The binder covered a largely hydrophobic surface, formed by two helices and an adjoining strand, on a plasmid stabilization system protein from Dyadobacter. All structures and binding outcomes described here were computed rather than measured.

Target sequence: MVNKHYQILWDTVALVQFKEIFVYIRKDSYQNALKVKNRIVKCVDNLKSEPRRYKPDQFRLDGDKAFRSFEVYNIRITYFIDDANLKVNIIRVWSTKQEPLTY

Starting minibinder of 85 residues, the first running best: MSEEEIKKLSKKEQKKAFQEVFDFMIDIGLAKESIVNFMKFVYRFAGADDEGLKNLIDESLKNPDGLSDKQIKEMIQLVLDVSFN

Predicted structure:
Amino acid sequence: MVNKHYQILWDTVALVQFKEIFVYIRKDSYQNALKVKNRIVKCVDNLKSEPRRYKPDQFRLDGDKAFRSFEVYNIRITYFIDDANLKVNIIRVWSTKQEPLTY
Amino acid sequence: MSEEEIKKLSKKEQKKAFQEVFDFMIDIGLAKESIVNFMKFVYRFAGADDEGLKNLIDESLKNPDGLSDKQIKEMIQLVLDVSFN
């Protein structure tokens, strides 16, 4: 009956990447940096109840469907669903203006 | 900056790098549980050996929303001071 609720955990790499992107955008427009930040945080928050809302990440080499991604503007957020512990780990926040990295 | 790159920095530089990440997490309003989990990570990253602090972090993870904003900031400072001094 009750939908599962997942906790959101942020990996260090993802936090550093997010901060670097936020600072980069803020240099040109504080309002745009806030818009991007708010959108990312909101999309991540939705994963608490809908961890499988976004598609499996096509850049994950082993095809493990627990690895998912979505894009906000030119930023890809990659996350991992840990069903056993009811956690969603945010593992990468990186620009899509560069060639996609596999992992 | 990767964790491996941070490891190559001096302790003073590592402390500053992690201080900036904690400040960012607060500034953008990340969940208290995420911040306390990051405290646990930083404690382990530094190889800290302070049983009282370890116990405080572990107990806080049982009910992170019970911590005030002031308590979160105080815990961050304690983690950084213990880990990098």

## Phe24Leu

Phe24, in binder helix 2, lay against target Phe18, Lys19 and Phe22. With Phe24Leu, predicted binding came out about equal to the start, which was retained. Leucine exchanged target Phe22 for Lys37 and kept the other partners, suggesting that a ring was dispensable.

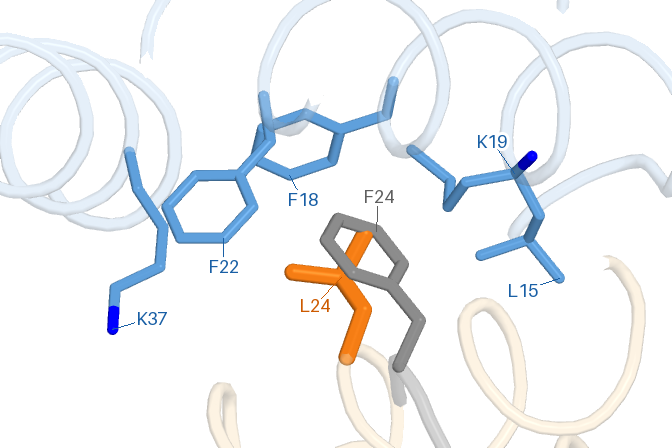
Phe24Leu, with the old side chain gray, the new one orange, and target Leu15, Phe18, Lys19, Phe22 and Lys37 blue. The close-ups each come from a single predicted structure, whose polar contacts are dashed; the discussion ignores those that don't recur across predictions.

## Glu3Thr

Glu3, in binder helix 1, had no consistent target partner. Glu3Thr rendered the modelled binder neither more nor less potent and was set aside. Threonine only grazed target Thr12, probably burying little surface.

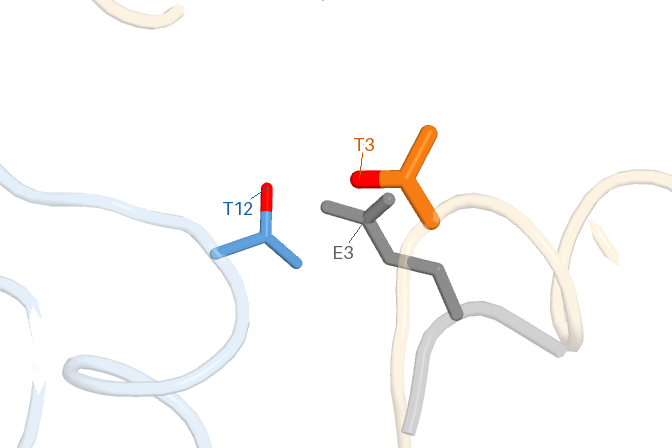
Glu3Thr beside target Thr12.

## Phe24Ile/Phe41Tyr

Binder Phe24 faced the target's paired phenylalanines, while Phe41, in helix 3, rested on target Thr12. Following Phe24Ile/Phe41Tyr, the binder was predicted to bind far less tightly, and the pair was dropped. No reliable complex emerged to explain the loss.

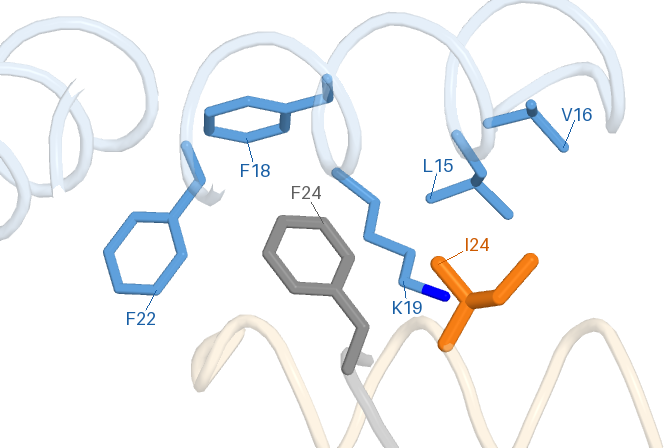
Phe24Ile among target Leu15, Val16, Phe18, Lys19 and Phe22.

## Glu20Arg/Val21Asn

In binder helix 2, Glu20 formed a salt bridge with target Lys19, and Val21 touched target Leu15. With Glu20Arg/Val21Asn, computed binding came out weaker, so the start stood. Arginine lost the bridge, while asparagine held a polar amide against the target's leucine; either could have been costly.

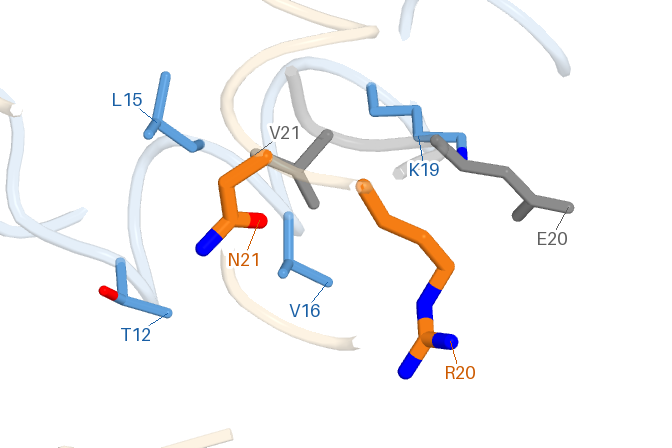
Glu20Arg/Val21Asn with target Thr12, Leu15, Val16 and Lys19.

## Glu33Thr

Glu33, in binder helix 3, leaned on and hydrogen-bonded to target Gln7. Glu33Thr left predicted potency about unchanged and was not adopted. The shorter threonine scarcely reached that glutamine, implying that the bond contributed little.

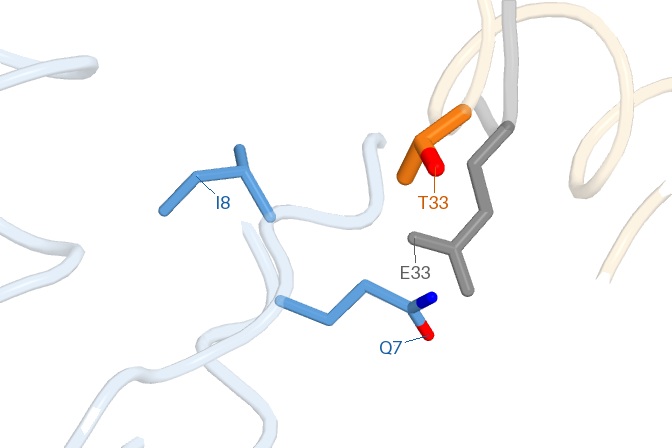
Glu33Thr near target Gln7 and Ile8.

## Leu30Tyr/Phe38Leu

Binder loop residue Leu30 met target Trp10, and Phe38, in helix 3, covered target Thr12 and Leu15. Following Leu30Tyr/Phe38Leu, much looser binding was predicted, and neither substitution was kept. The binder could not be placed with confidence, leaving the cause open.

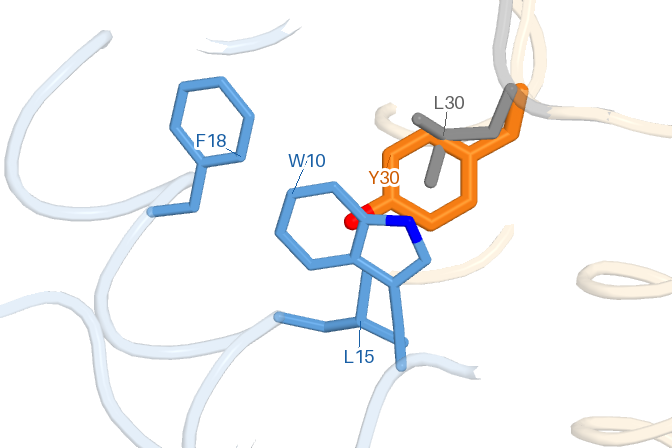
Leu30Tyr superposed on the earlier pose, with target Trp10, Leu15 and Phe18.

## Met1Val/Phe18Trp

The binder's terminal Met1 made a backbone hydrogen bond to target Glu20, and its Phe18, in helix 2, brushed target Thr12. With Met1Val/Phe18Trp, predicted binding came out stronger, and this variant became the running best. Valine lightly touched target Thr12 and Val16, while tryptophan settled on that threonine. The larger ring may have buried more surface, although its effect was not isolated.

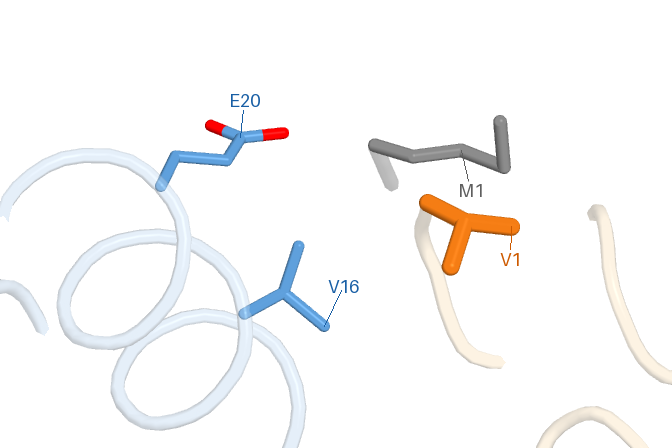
Met1Val with target Val16 and Glu20.

## Glu20Lys/Glu33Ile

Binder Glu20 now only skirted target Lys19, while Glu33 still bonded to target Gln7. Glu20Lys/Glu33Ile rendered the modelled binder far less potent and was discarded. Isoleucine moved onto target Leu9, and the new lysine stayed near target Lys19. Removing two acids may have been unfavorable against this lysine-rich target.

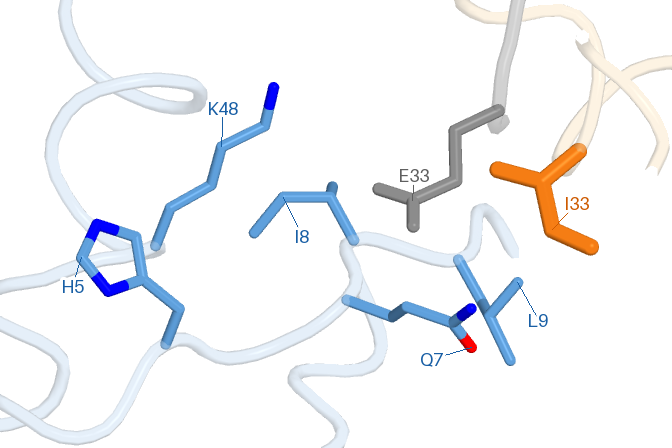
Glu33Ile with target His5, Gln7, Ile8, Leu9 and Lys48.

## Phe24Gln/Met25Trp

In binder helix 2, Phe24 contacted target Phe18, Lys19 and Phe22, and Met25 met target Leu15. Following Phe24Gln/Met25Trp, the binder was expected to bind far less tightly, and the running best stood. Without a dependable pose, lost hydrophobic packing and crowding by tryptophan remained conjectures.

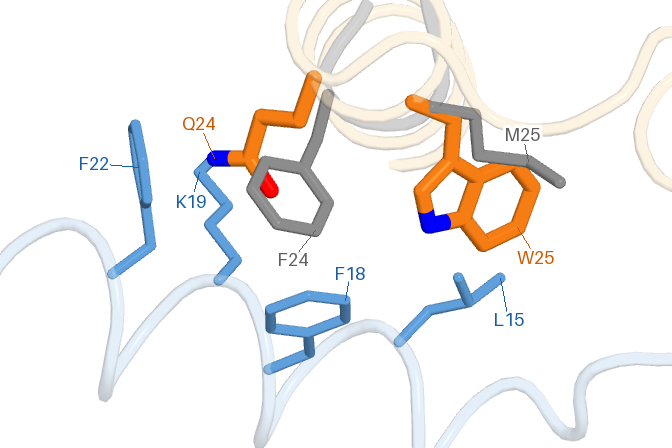
Phe24Gln/Met25Trp overlaid on the earlier pose, with target Leu15, Phe18, Lys19 and Phe22.

## Val1Met/Glu3Ile

Binder Val1 grazed target Thr12 and Val16, while Glu3 now touched and hydrogen-bonded to that threonine. With Val1Met/Glu3Ile, computed binding came out weaker, and the pair was dropped. Methionine regained the backbone bond to target Glu20, but isoleucine made only glancing contacts. The binder shifted, losing interactions with target Ile8, Leu9 and Thr12 that perhaps outweighed its new salt bridges.

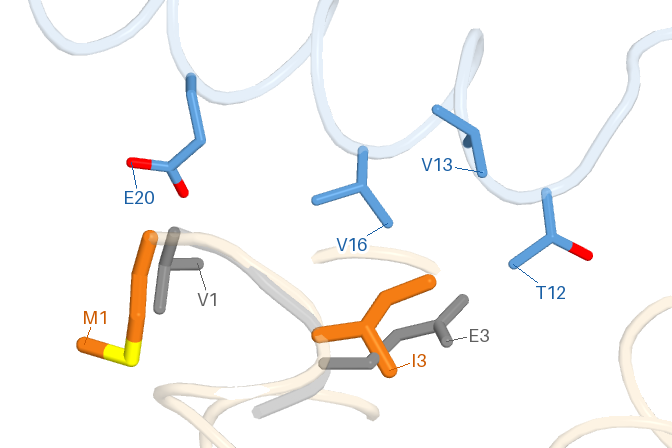
Val1Met/Glu3Ile with target Thr12, Val13, Val16 and Glu20, the old binder superposed on the new pose.

## Ile28Asp/Phe38Val

Ile28, in binder helix 2, lay against target Phe18 and Lys37, and binder Phe38 against target Leu15. Ile28Asp/Phe38Val sharply reduced predicted potency and was rejected. No trustworthy pose resulted, though a charge beside an aromatic ring and a shortened hydrophobic side chain were both plausible liabilities.

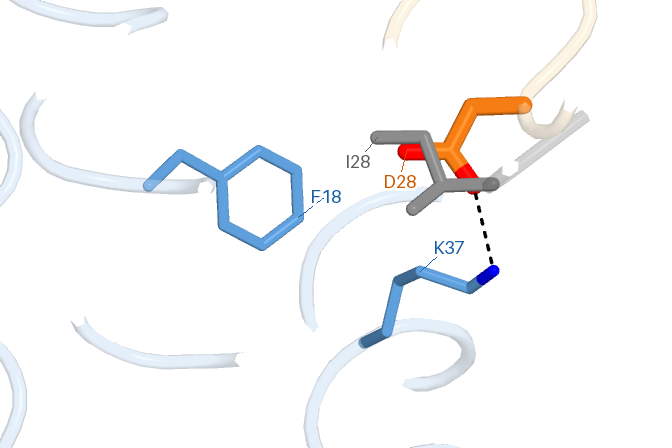
Ile28Asp with target Phe18 and Lys37.

## Phe38Leu/Lys70Glu

Binder Phe38 touched target Leu15, whereas Lys70, in helix 5, had no stable target contact. Following Phe38Leu/Lys70Glu, far looser binding was predicted, and neither was retained. Leucine met target Thr12 instead, binder Val21 also left target Leu15, and the new glutamate found no partner. Uncovering target Leu15 may have mattered, but the charge reversal could not be excluded.

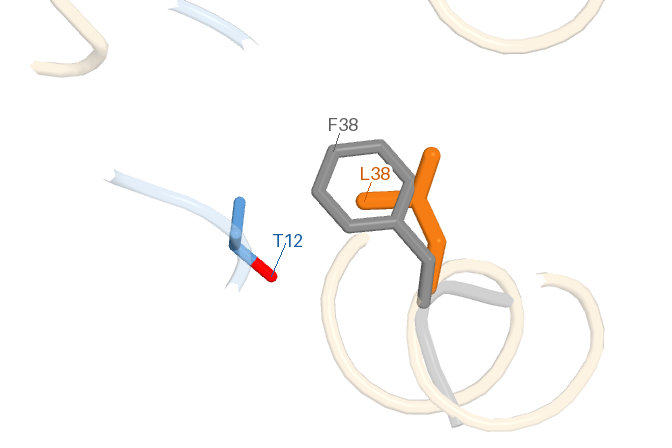
Phe38Leu with target Thr12, the old binder overlaid on the new pose.

## Val1Met/Leu30Ala

Binder Val1 sat lightly on target Thr12 and Val16, and Leu30 rested on target Trp10. With Val1Met/Leu30Ala, modelled binding came out stronger, giving a new running best. Methionine recovered its backbone bond, and alanine hardly reached target Trp10, which binder Ile28 now contacted in a shifted pose. Binder Glu20 and Asp27 formed salt bridges to target Lys19 and Lys37, respectively. A smaller loop residue may have eased this seating, although the substitutions were not separated.

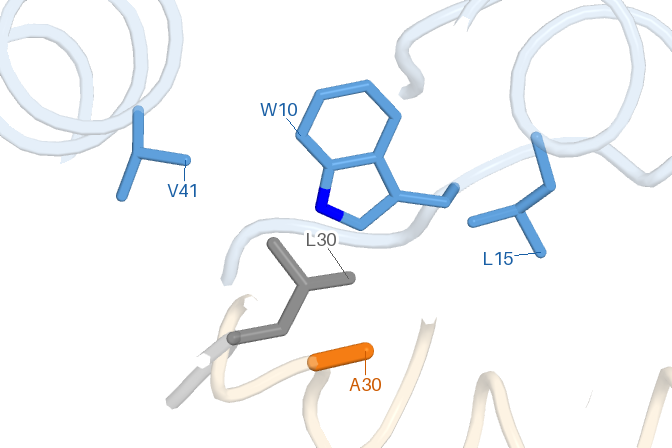
Leu30Ala with target Trp10, Leu15 and Val41.

## Phe38Met

Binder Phe38 now rested on target Thr12. Phe38Met rendered the binder neither more nor less potent in prediction, so phenylalanine stayed. Methionine reached both target Thr12 and Leu15, its flexible chain apparently standing in for the ring.

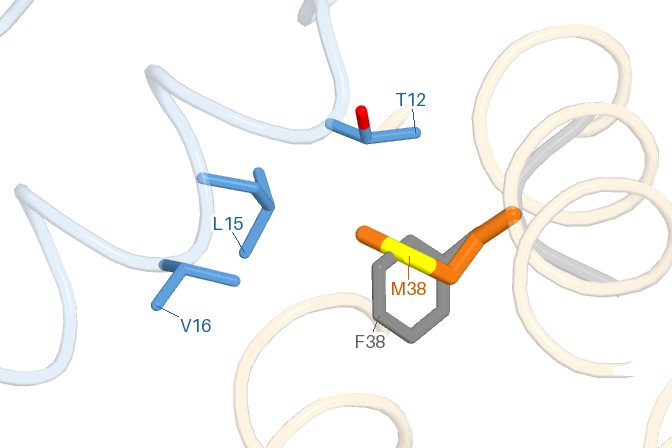
Phe38Met with target Thr12, Leu15 and Val16.

## Met25Ala

Met25, in binder helix 2, pressed against target Leu15. Following Met25Ala, the binder was predicted to bind far more tightly and became the running best. Alanine kept that contact, while binder Trp18 gained target Val16 and binder Val21 gained both Leu15 and Val16. Methionine had probably propped the helices apart, whereas a methyl group let the neighboring residues close in.

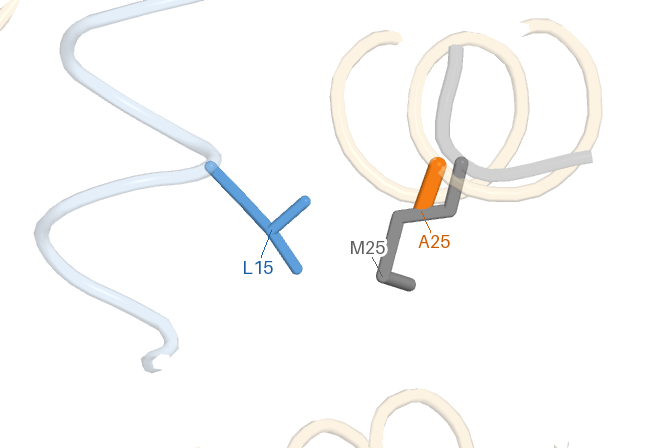
Met25Ala beside target Leu15.

## Val21Trp

Binder Val21 nestled against target Leu15 and Val16. With Val21Trp, computed binding came out far weaker, and valine was retained. Tryptophan reached target Val16, Lys19 and Glu20, but binder Trp18 lost target Val16 and binder Phe38 lost target Leu15. Its bulk likely disrupted the close fit.

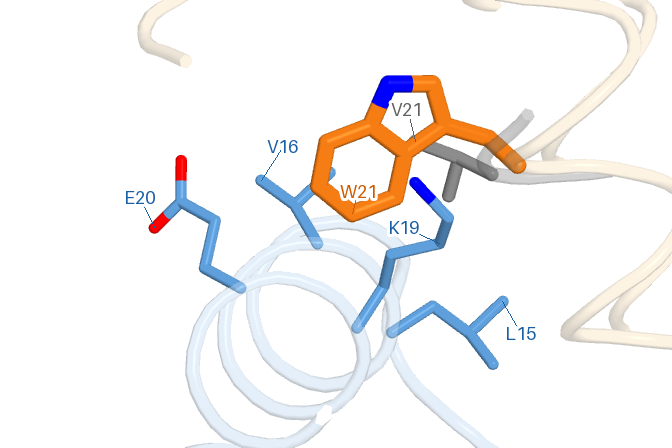
Val21Trp with target Leu15, Val16, Lys19 and Glu20.

## Phe38Gln/Phe41Leu

In binder helix 3, Phe38 and Phe41 both touched target Thr12, and the former also met target Leu15. Phe38Gln/Phe41Leu left predicted potency about the same and was not carried forward. Both replacements contacted target Thr12, as did binder Trp18, suggesting that neither phenyl ring was essential.

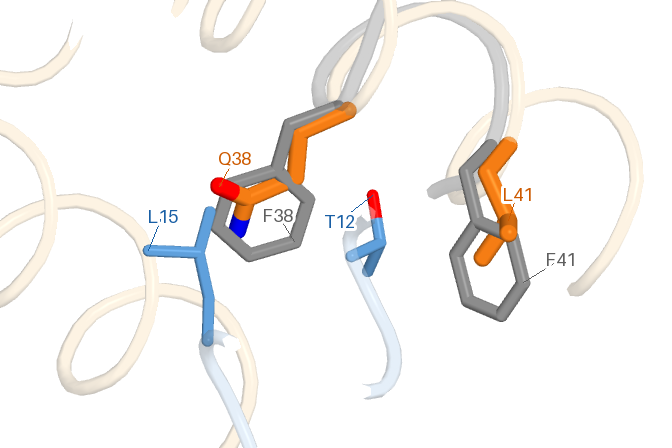
Phe38Gln/Phe41Leu with target Thr12 and Leu15.

## The resulting design

The overall best carried Phe18Trp/Met25Ala/Leu30Ala and was predicted to bind far more strongly than the start, through a confidently modelled interface.

Its sequence: MSEEEIKKLSKKEQKKAWQEVFDFAIDIGAAKESIVNFMKFVYRFAGADDEGLKNLIDESLKNPDGLSDKQIKEMIQLVLDVSFN

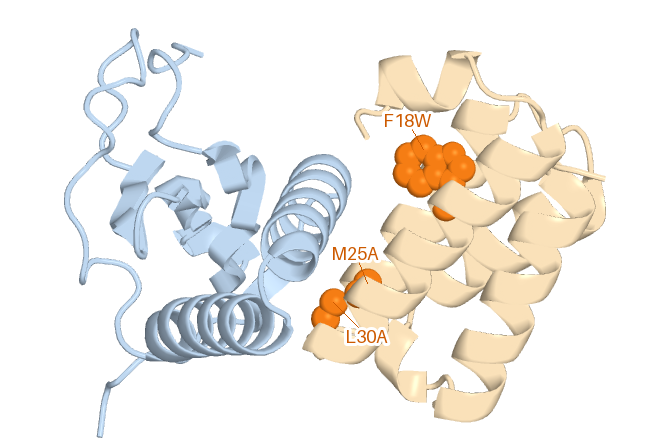
The final complex, with the target pale blue, the binder pale orange and side chains differing from the start as orange spheres.

The predictions favored a closely seated binder helix 2, with compact, nonpolar Val21 and Ala25 against target Leu15, and Trp18 on target Val16. Hydrophobic side chains at binder positions 24 and 28 covered the patch around target Phe18, with leucine tolerated at 24. Acids at binder positions 20 and 27 paired with target lysines, and a small residue at 30 accompanied this arrangement. In binder helix 3, Ser34 hydrogen-bonded to the target's strand backbone, position 33 accepted threonine, and position 38 accepted methionine or, alongside Leu41, glutamine.

The clearest feature to avoid was bulk at binder positions 21 and 25. Positive charge at 20, isoleucine or glutamine at 24, aspartate at 28, tyrosine at 30, and leucine or valine at 38 were also disfavored in the predictions, though only within paired substitutions.